The target was the initial dioxygenase ferredoxin DbtAb from Burkholderiaceae.

Target sequence (residues cited without a chain prefix): MGNKVYLCEVQCVPEGKMKRVDVEGLQPLAVFNVGSQFYVTSNICTHNVAVLTDGYFEGEIVECPLHGGSFNVKTGEPCSFPCEIPVKTYETVVENGKIYIAE

Starting antibody Fv (heavy chain, HC, and light chain, LC, each numbered sequentially): VH: EVQLVQSGAEVKKPGASVKVSCKASGYGATLYTFHWVRQAPGQGLEWMGRINFYLGTTNYAQKFQGRVTMTRDTSISTAYMELSRLRSDDTAVYYCARLHDDYWGQGTLVTVSS VL: QSVLTQPPSVSEAPRQRVTISCSGSSSDDDSPRIHWYQQLPGKAPKLLIYYDPLRYAGVSDRFSGSKSGTSASLAISGLQSEDEADYYCAALDKDSRTAVFGGGTKLTVL

Backbone model:
């Protein structure tokens, strides 16, 4: 229950890719496709001003572009320094080929 | 403060390999991605590749794919760049750097001559 | 396979302003962030500007960066003789997970 916020269509985020999504009233978001499952985090690296979708993404790990800090996209947990604070994650809902987050 | 200290100059013959080291010291020195950048005499900067020191993951410039290997040894806080099948146009100063934090090694001159 | 194009040289008189351009090969929405380095003769490069407009710590406010589409610029105001150097733009190509430097621009202060 609760509101769903539309992000994008599933075909806009191919397997192994990520996409920036901006929604009015929310901080920038990042959508990740891992094995045809979709995960959503804040797009702001918790270590510095960089955004995650400017960085490197492989498997379940996104690496911040400036300093090499990284996060697991499923959990938001940092995997390497200098990032020590998790990025915010969102509950993802996929319906009728569309990707949402649940509030 | 962070310091990056590279191994000394080397003279090599064509066809050989060279392995340049970059030892990091200081608090947090190895918490970052290390880049290798070279500069031939009178030429511009050329990005060769990077290694994430914590994860060990690497990415190389297409030009060097198949000839370059970047590694690290976490026990001595040292990154390495090895370039094989050297040619005379590989003569350059080779830098290790934390590119976006403005920490650069002093550079290592590698001269390739017959 | 990104290419960053810079003019080979620029010159300007002391106390004037100069702009150094850096242009990419594409004008799509997903253009890479641009960083700028200064290299004095015989020295390792120094970071001036990162992530498009951000000035690195300790860098004079005479240096500024801007970006529009696939074109970025480094502006240097109040030119001084110590600004004579080579200047490089750089970018990360997130698709190939590689980086590239521009060809460099030699600045002469006349």
């Amino acid at each position: 229950m609760g509101n769903k916020v539309y992000l994008c269509e599933v075909q806009c985020v191919p397997e192994g890719k990520m996409k920036r999504v901006d929604v009015e009233g929310l901080q920038p978001l990042a959508v990740f496709n891992v094995g045809s499952q979709f995960y959503v985090t804040s797009n702001i690296c918790t270590h510095n001003v960089a955004v995650l979708t400017d960085g490197y993404f492989e498997g379940e790990i996104v690496e911040c572009p400036l300093h090499g800090g990284s996060f697991n996209v499923k959990t938001g947990e940092p995997c390497s320094f200098p990032c020590e604070i998790p990025v915010k994650t969102y509950e993802t809902v996929v319906e009728n080929g569309k990707i949402y987050i649940a509030e | 403060e962070v310091q990056l200290v590279q191994s000394g100059a080397e003279v090599k013959k064509p066809g050989a390999s060279v392995k340049v080291s970059c030892k990091a010291s200081g608090y947090g020195a190895t918490l970052y991605t290390f880049h290798w950048v070279r500069q031939a005499p009178g030429q511009g900067l050329e990005w060769m590749g990077r290694i994430n020191f914590y994860l060990g993951t690497t990415n190389y410039a297409q030009k060097f794919q198949g000839r370059v290997t970047m590694t690290r040894d976490t026990s001595i806080s040292t990154a390495y760049m090895e370039l094989s099948r050297l040619r005379s146009d590989d003569t350059a100063v080779y830098y290790c750097a934390r590119l976006h934090d403005d920490y650069w090694g002093q550079g290592t001159l590698v001269t390739v001559s017959s | 396979q990104s290419v960053l194009t810079q003019p080979p040289s620029v010159s300007e008189a002391p106390r004037q302003r100069v702009t150094i351009s850096c242009s990419g090969s594409s004008s799509d929405d997903d253009s890479p962030r641009i960083h700028w380095y200064q290299q004095l003769p015989g020295k390792a490069p120094k970071l001036l500007i990162y992530y498009d407009p951000l000035r690195y710590a300790g860098v004079s406010d005479r240096f500024s960066g801007s970006k529009s589409g696939t074109s970025a610029s480094l502006a240097i105001s109040g030119l001084q003789s110590e600004d004579e150097a080579d200047y490089y733009c750089a970018a990360l190509d997130k698709d190939s997970r590689t980086a590239v430097f521009g060809g460099g621009t030699k600045l002469t202060v006349l």

All structures and binding effects described here were computed, and none was measured experimentally.

Variant 1 combined HC Y54P (CDR-H2) and HC D101P (CDR-H3) with LC L92I and LC R97S (CDR-L3). The starting design had no reliable placement on the target, so the original residues had no assignable partners. The variant was disfavored by the calculation. It was no more clearly placed, and contacts could not explain the decline.

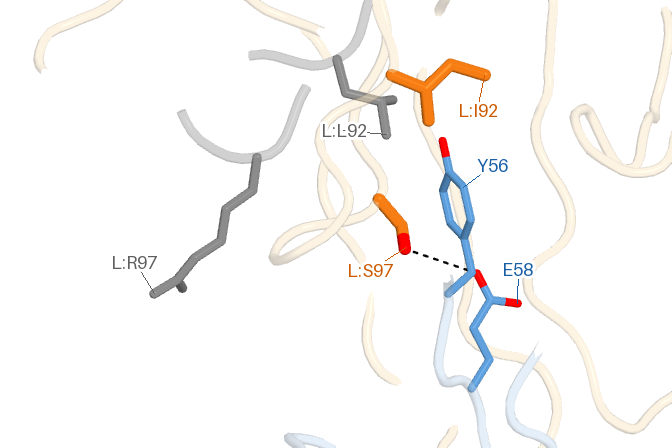
LC R97S and LC L92I near target Y56 and E58, with the old binder overlaid on the new pose, old side chains in gray, new ones in orange and target residues in blue. In every panel, a dashed line is a polar contact in that particular model; the discussion ignores those that don't recur across predictions.

Variant 2, also made from the starting design, carried HC L31E and HC Y32K in CDR-H1 and HC D101M, again at positions without known partners. Predicted binding was essentially unchanged. HC E31 lay against S80, HC K32 met G68 and hydrogen-bonded to the F81 backbone, and HC M101 made no persistent contact. These contacts brought no net advantage, and the starting design was retained.

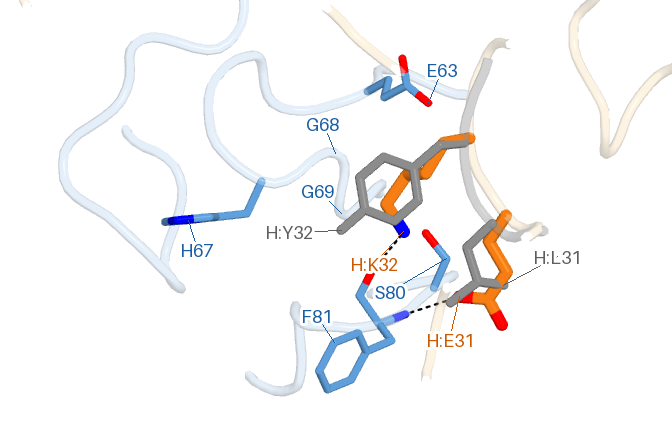
HC Y32K and HC L31E near target H67, G68, S80 and F81, with the old binder overlaid on the new pose.

Variant 3 made the single substitution LC R97F, replacing a CDR-L3 arginine that had no defined contacts. This was a better predicted binder and became the working design. The phenylalanine rested against Y56 and F57, on a target strand. A ring probably suited this aromatic patch better than a flexible, charged side chain and helped settle the antibody in place.

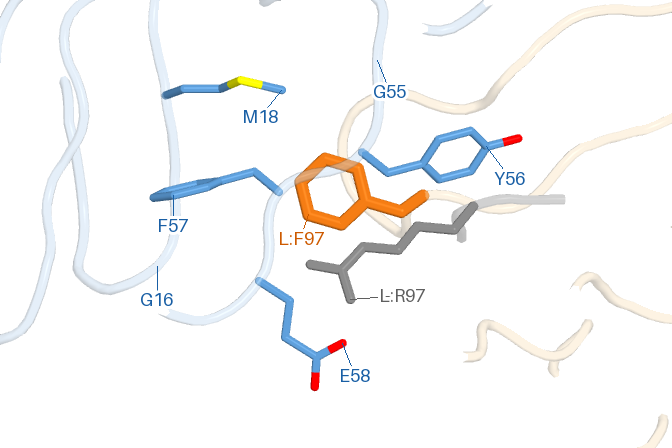
LC R97F with target G55, Y56, F57 and E58.

Variant 4 introduced HC L31W, where the CDR-H1 leucine contacted F81. The calculation favored the change, and it was carried forward. Tryptophan kept the F81 contact and also reached P82. In this pose, the broad indole presumably covered more of the nonpolar loop surface than leucine could.

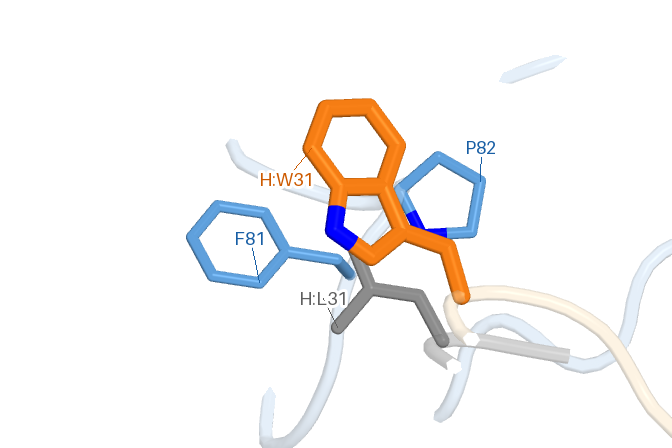
HC L31W with target F81 and P82.

In variant 5, HC N59P, HC H100Y and HC D101G were combined with LC R33L. HC N59 in CDR-H2 had grazed Y56, while HC H100 and HC D101 in CDR-H3 lay against L66 and H67. LC R33 in CDR-L1 formed a salt bridge with D54, although it also sat near the like-charged R20. The result was a much poorer predicted binder, which could not be placed reliably. Loss of the salt bridge or altered backbone flexibility from proline and glycine may have contributed, but the effects were not separable.

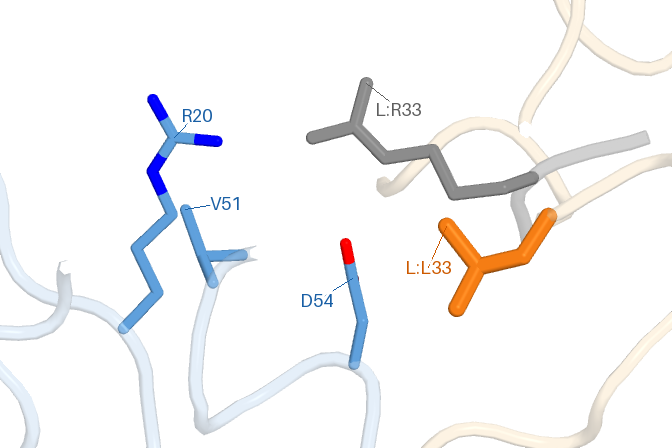
LC R33L near target R20, V51 and D54, with the variant overlaid on the earlier design's pose.

Variant 6 comprised HC Y32F, HC L55Y, LC L92R and LC F97Y. HC Y32 had contacted H67, and HC L55 in CDR-H2 only brushed I61, E63 and S70. LC L92 and LC F97 both lay against G55 and Y56, the latter also reaching F57. The set was favored by the calculation and became the working design, in a shifted pose.

HC F32 now met G68 and S80, while HC Y55 rested on E58, G59 and I61 and hydrogen-bonded to the E60 backbone. LC R92 bonded to the D54 and G55 backbone and LC Y97 to that of F57, both staying against Y56. HC W31 left F81 for C79 and S80, gaining a backbone hydrogen bond at C79, while HC R50 and HC N52 lost their polar links to E63. Pairing side chains with exposed target backbone plausibly outweighed those losses, although no single substitution could be credited.

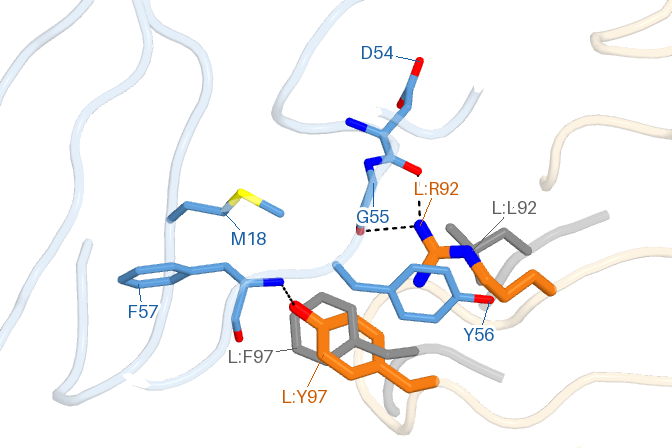
LC F97Y and LC L92R with target D54, G55, Y56 and F57.

Variant 7 was the reversion HC W31L. The tryptophan had been contacting I61, C79 and S80 and hydrogen-bonding to the C79 backbone. The calculation found little difference, and tryptophan was kept. Leucine only skimmed C79 and S80, so the contacts did not account for the tie. The earlier advantage of tryptophan may have depended on its position against F81 and P82 before the pose shifted.

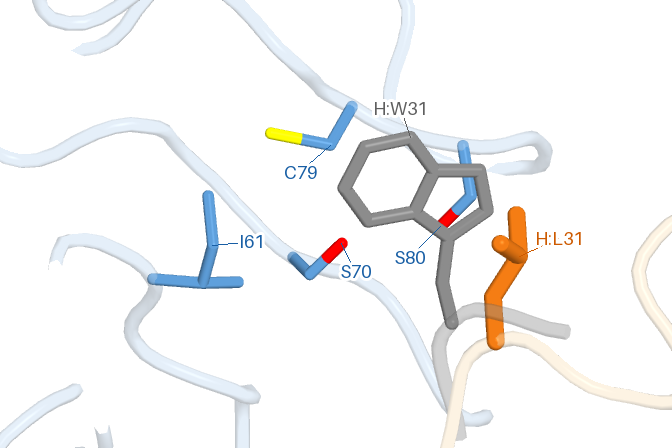
HC W31L with target I61, S70, C79 and S80.

Variant 8 carried HC N52H, at a CDR-H2 asparagine that lay against E58 and hydrogen-bonded to it. It was strongly disfavored by the calculation. Histidine still touched E58 but lacked the hydrogen bond, and HC R50 lost contact with Y56. The compact amide apparently offered the carboxylate a geometry that the bulkier ring could not reproduce.

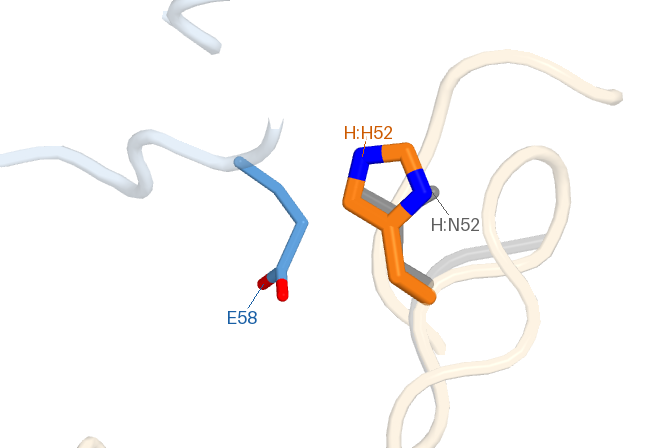
HC N52H with target E58.

Variant 9 brought together HC F32L, HC R98S and LC R33T. HC F32 had rested on G68 and S80, HC R98 in CDR-H3 was marginally in reach of H67 and G68, and LC R33 was salt-bridged to D54. A far poorer predicted binder resulted. HC L32 made only glancing contact with E63 and G68, HC S98 had no lasting partner, and LC T33 scarcely reached D54. Shrinking these side chains together probably loosened the fit, though their separate contributions were unknown.

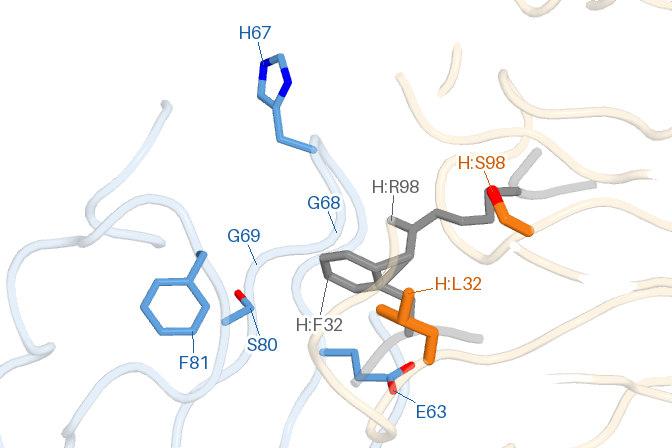
HC F32L and HC R98S with target E63, H67, G68 and S80.

Variant 10 contained HC Y55F, HC D101T, LC L54F and LC Y97E. The HC Y55 and LC Y97 tyrosines had hydrogen-bonded to the E60 and F57 backbone, respectively, and HC D101 to that of H67 and G68. LC L54 in CDR-L2 lightly touched V49. The calculation heavily disfavored this combination and gave no dependable binding mode. Both tyrosine hydroxyls were gone, and LC E97 put a negative charge in place of a ring near an acidic stretch of the target. Either change could have contributed.

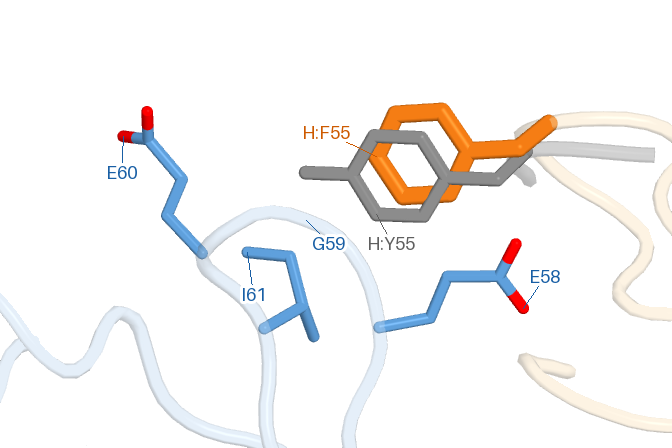
HC Y55F with target E58, G59, E60 and I61.

The substitutions in variant 11 were HC G28S, HC R98K, HC D101N and LC Y50W. HC G28 in CDR-H1 had grazed S80, and HC R98 had grazed H67 and G68. HC D101 bonded to the backbone of that same pair, and the framework residue LC Y50 contacted L66. Predicted binding stayed about level, and the working design was not replaced. HC K98 formed a salt bridge with E63, and LC W50 extended to H67. However, HC N101 kept the backbone bond only at H67, HC S28 had no stable contact, and HC W31 lost S80. Gains and losses may have cancelled.

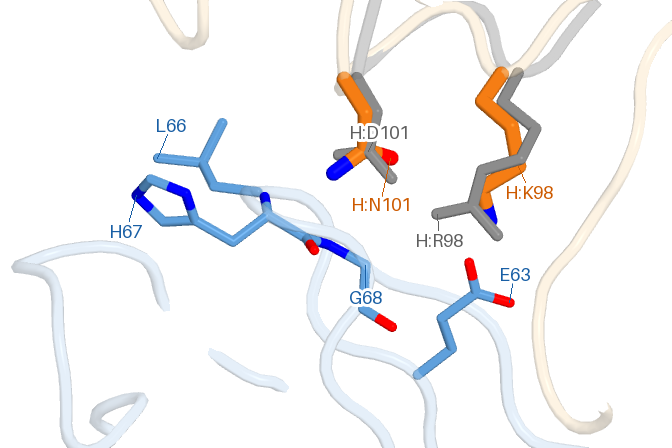
HC D101N and HC R98K with target E63, L66, H67 and G68.

Variant 12 joined HC F32Y and HC Y55F with LC Y50W and LC Y97I. HC F32 had been lying against G68 and S80, and LC Y50 against L66. HC Y55 and LC Y97 gripped the stretch from Y56 to I61 through ring contacts and backbone hydrogen bonds. This was a much poorer predicted binder, with no well-defined placement. As in variant 10, both of those tyrosines had been replaced, suggesting that at least one mattered, although neither was tested alone.

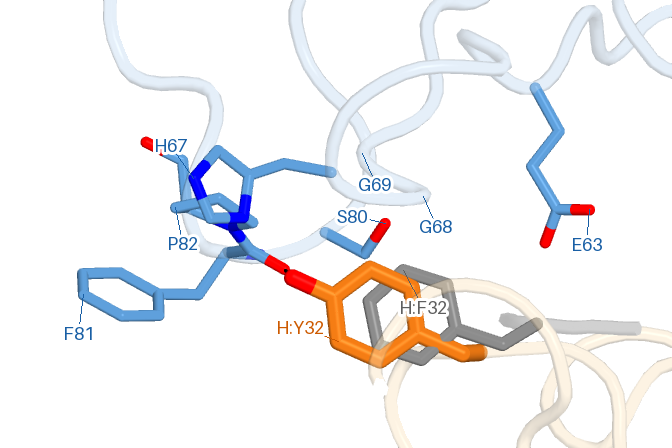
HC F32Y with target H67, G68, S80 and F81.

Variant 13 made the single substitution HC N52K, at the asparagine hydrogen-bonded to E58. The calculation disfavored it by a wide margin, and the complex could no longer be modelled with confidence. Although lysine could in principle pair with glutamate, it was probably too long here. Together with the histidine result, this implied that size and hydrogen-bond geometry counted for more than opposite charge.

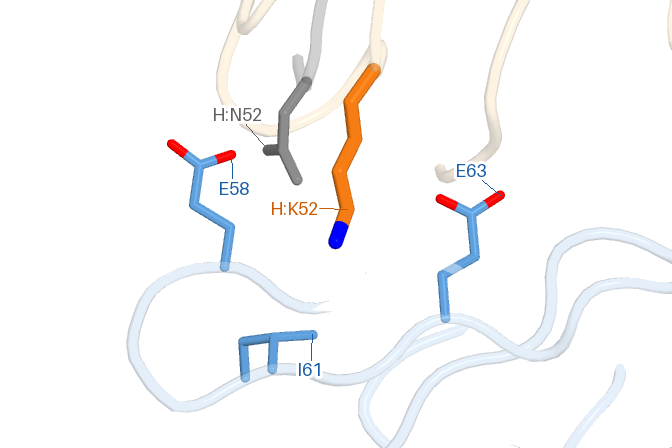
HC N52K with target E58, I61 and E63.

Variant 14 combined HC N52H, HC Y55N, LC Y51N and LC Y97I. HC N52 had bonded to E58, HC Y55 to the E60 backbone and LC Y97 to the F57 backbone, while LC Y51 in CDR-L2 lay against D54 and P65. The variant was a far poorer predicted binder and its position on the target was uncertain. HC N52H had been very damaging alone, so the cost of removing the tyrosines could not be judged.

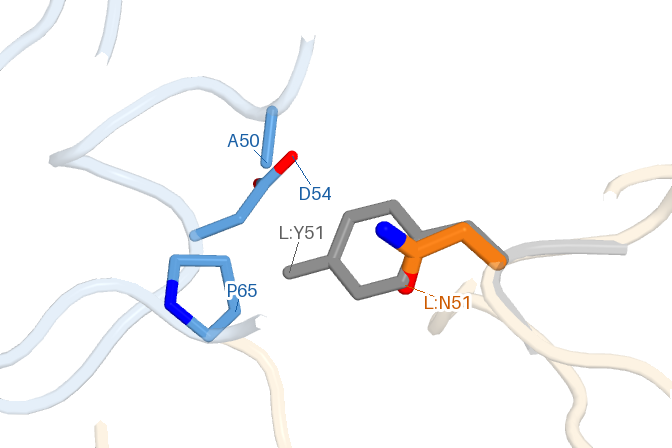
LC Y51N near target A50, D54 and P65, with the variant overlaid on the earlier design's pose.

Variant 15 carried HC T33S, HC H100N and LC R33Y. HC T33 in CDR-H1 had touched Y56 and hydrogen-bonded to E63 through both side chain and backbone. HC H100 bonded to the P65 backbone, and LC R33 formed the salt bridge with D54. The calculation favored this variant, which became the working design.

HC S33 preserved the bonds to E63. HC N100 added its own bond to E63, rested on P65 and paired backbone to backbone with H67. HC Y27 gained a hydrogen bond to the F81 backbone, the HC W31 backbone bonded to S70, and HC F32 reached G69. Conversely, HC D101 lost its bonds to H67 and G68, LC Y51 left D54, and LC Y33 only brushed D54. A closer heavy-chain fit around E63 was the likely benefit, though no substitution was isolated. The LC R33 salt bridge was evidently dispensable in this setting.

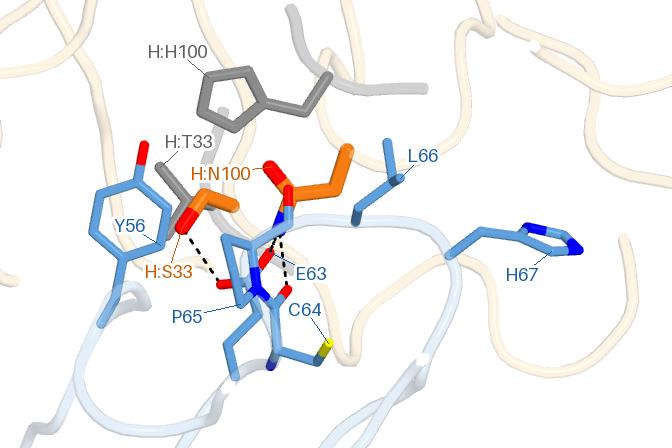
HC H100N and HC T33S with target Y56, E63, P65 and H67.

Variant 16 consisted of HC W31S, LC Y97F and LC T98S. HC W31 had contacted C79 and hydrogen-bonded to S70 and the C79 backbone. LC Y97 lay on Y56 and bonded to the F57 backbone, while its CDR-L3 neighbor LC T98 had no regular partner. This was a poorer predicted binder and was not adopted.

HC S31 made only faint contacts, LC F97 touched Y56, F57 and E58 without the hydrogen bond, and LC S98 remained unengaged. HC Y27 and HC N100 lost their bonds to the F81 and H67 backbone, and HC R50 left Y56. New light-chain contacts, including a salt bridge from LC D95 to K17, apparently did not compensate. Since leucine had been tolerated at HC 31, the cause may have been the much smaller serine, the missing hydroxyl at LC 97, or both.

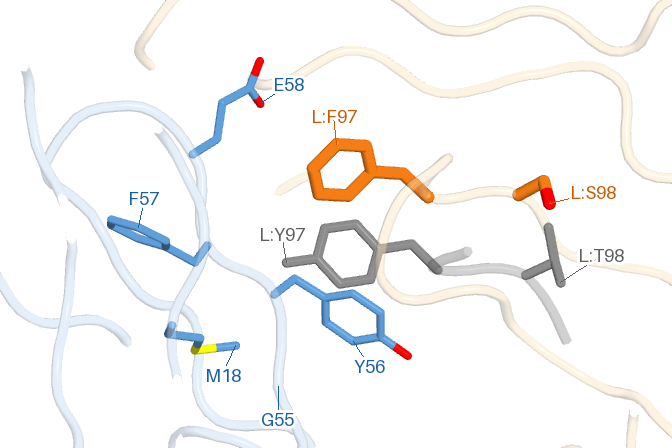
LC Y97F and LC T98S with target G55, Y56, F57 and E58.

The best design overall was variant 15, which had accumulated HC L31W, Y32F, T33S, L55Y and H100N, and LC R33Y, L92R and R97Y. It was a far better predicted binder than the starting design, although its interface was modelled with only moderate confidence.

Final sequence: VH: EVQLVQSGAEVKKPGASVKVSCKASGYGATWFSFHWVRQAPGQGLEWMGRINFYYGTTNYAQKFQGRVTMTRDTSISTAYMELSRLRSDDTAVYYCARLNDDYWGQGTLVTVSS VL: QSVLTQPPSVSEAPRQRVTISCSGSSSDDDSPYIHWYQQLPGKAPKLLIYYDPLRYAGVSDRFSGSKSGTSASLAISGLQSEDEADYYCAARDKDSYTAVFGGGTKLTVL

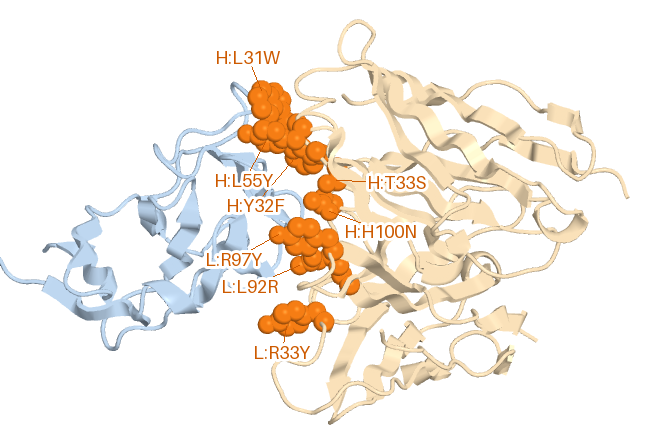
The final complex, with the target in pale blue, the binder in pale orange and side chains differing from the start as orange spheres.

Overall, the predictions favored aromatic side chains along the target's Y56 to I61 stretch, particularly tyrosines at LC 97 and HC 55 that also bonded to its backbone. LC R92 engaged the adjacent D54 backbone, and LC K94 paired with that residue's charge. At the glutamates, the calculation favored small, neutral hydrogen-bond donors: HC N52 and HC T57 at E58, supported by a salt bridge from HC R50, and HC S33 and HC N100 at E63. Rings covered the surrounding loops, with HC Y27, W31 and F32 at F81 and P82, C79 and G69, respectively, and LC Y50 and Y51 at L66 and P65. Leucine could stand in at HC 31 in the shifted pose.

The clearest change to avoid was a larger residue at HC 52, even a positively charged one. The predictions also disfavored combinations that replaced both HC Y55 and LC Y97, or that shortened several contacting side chains at once. A new salt bridge did not guarantee better predicted binding, and well-fitted rings and hydrogen bonds appeared to be the better guide.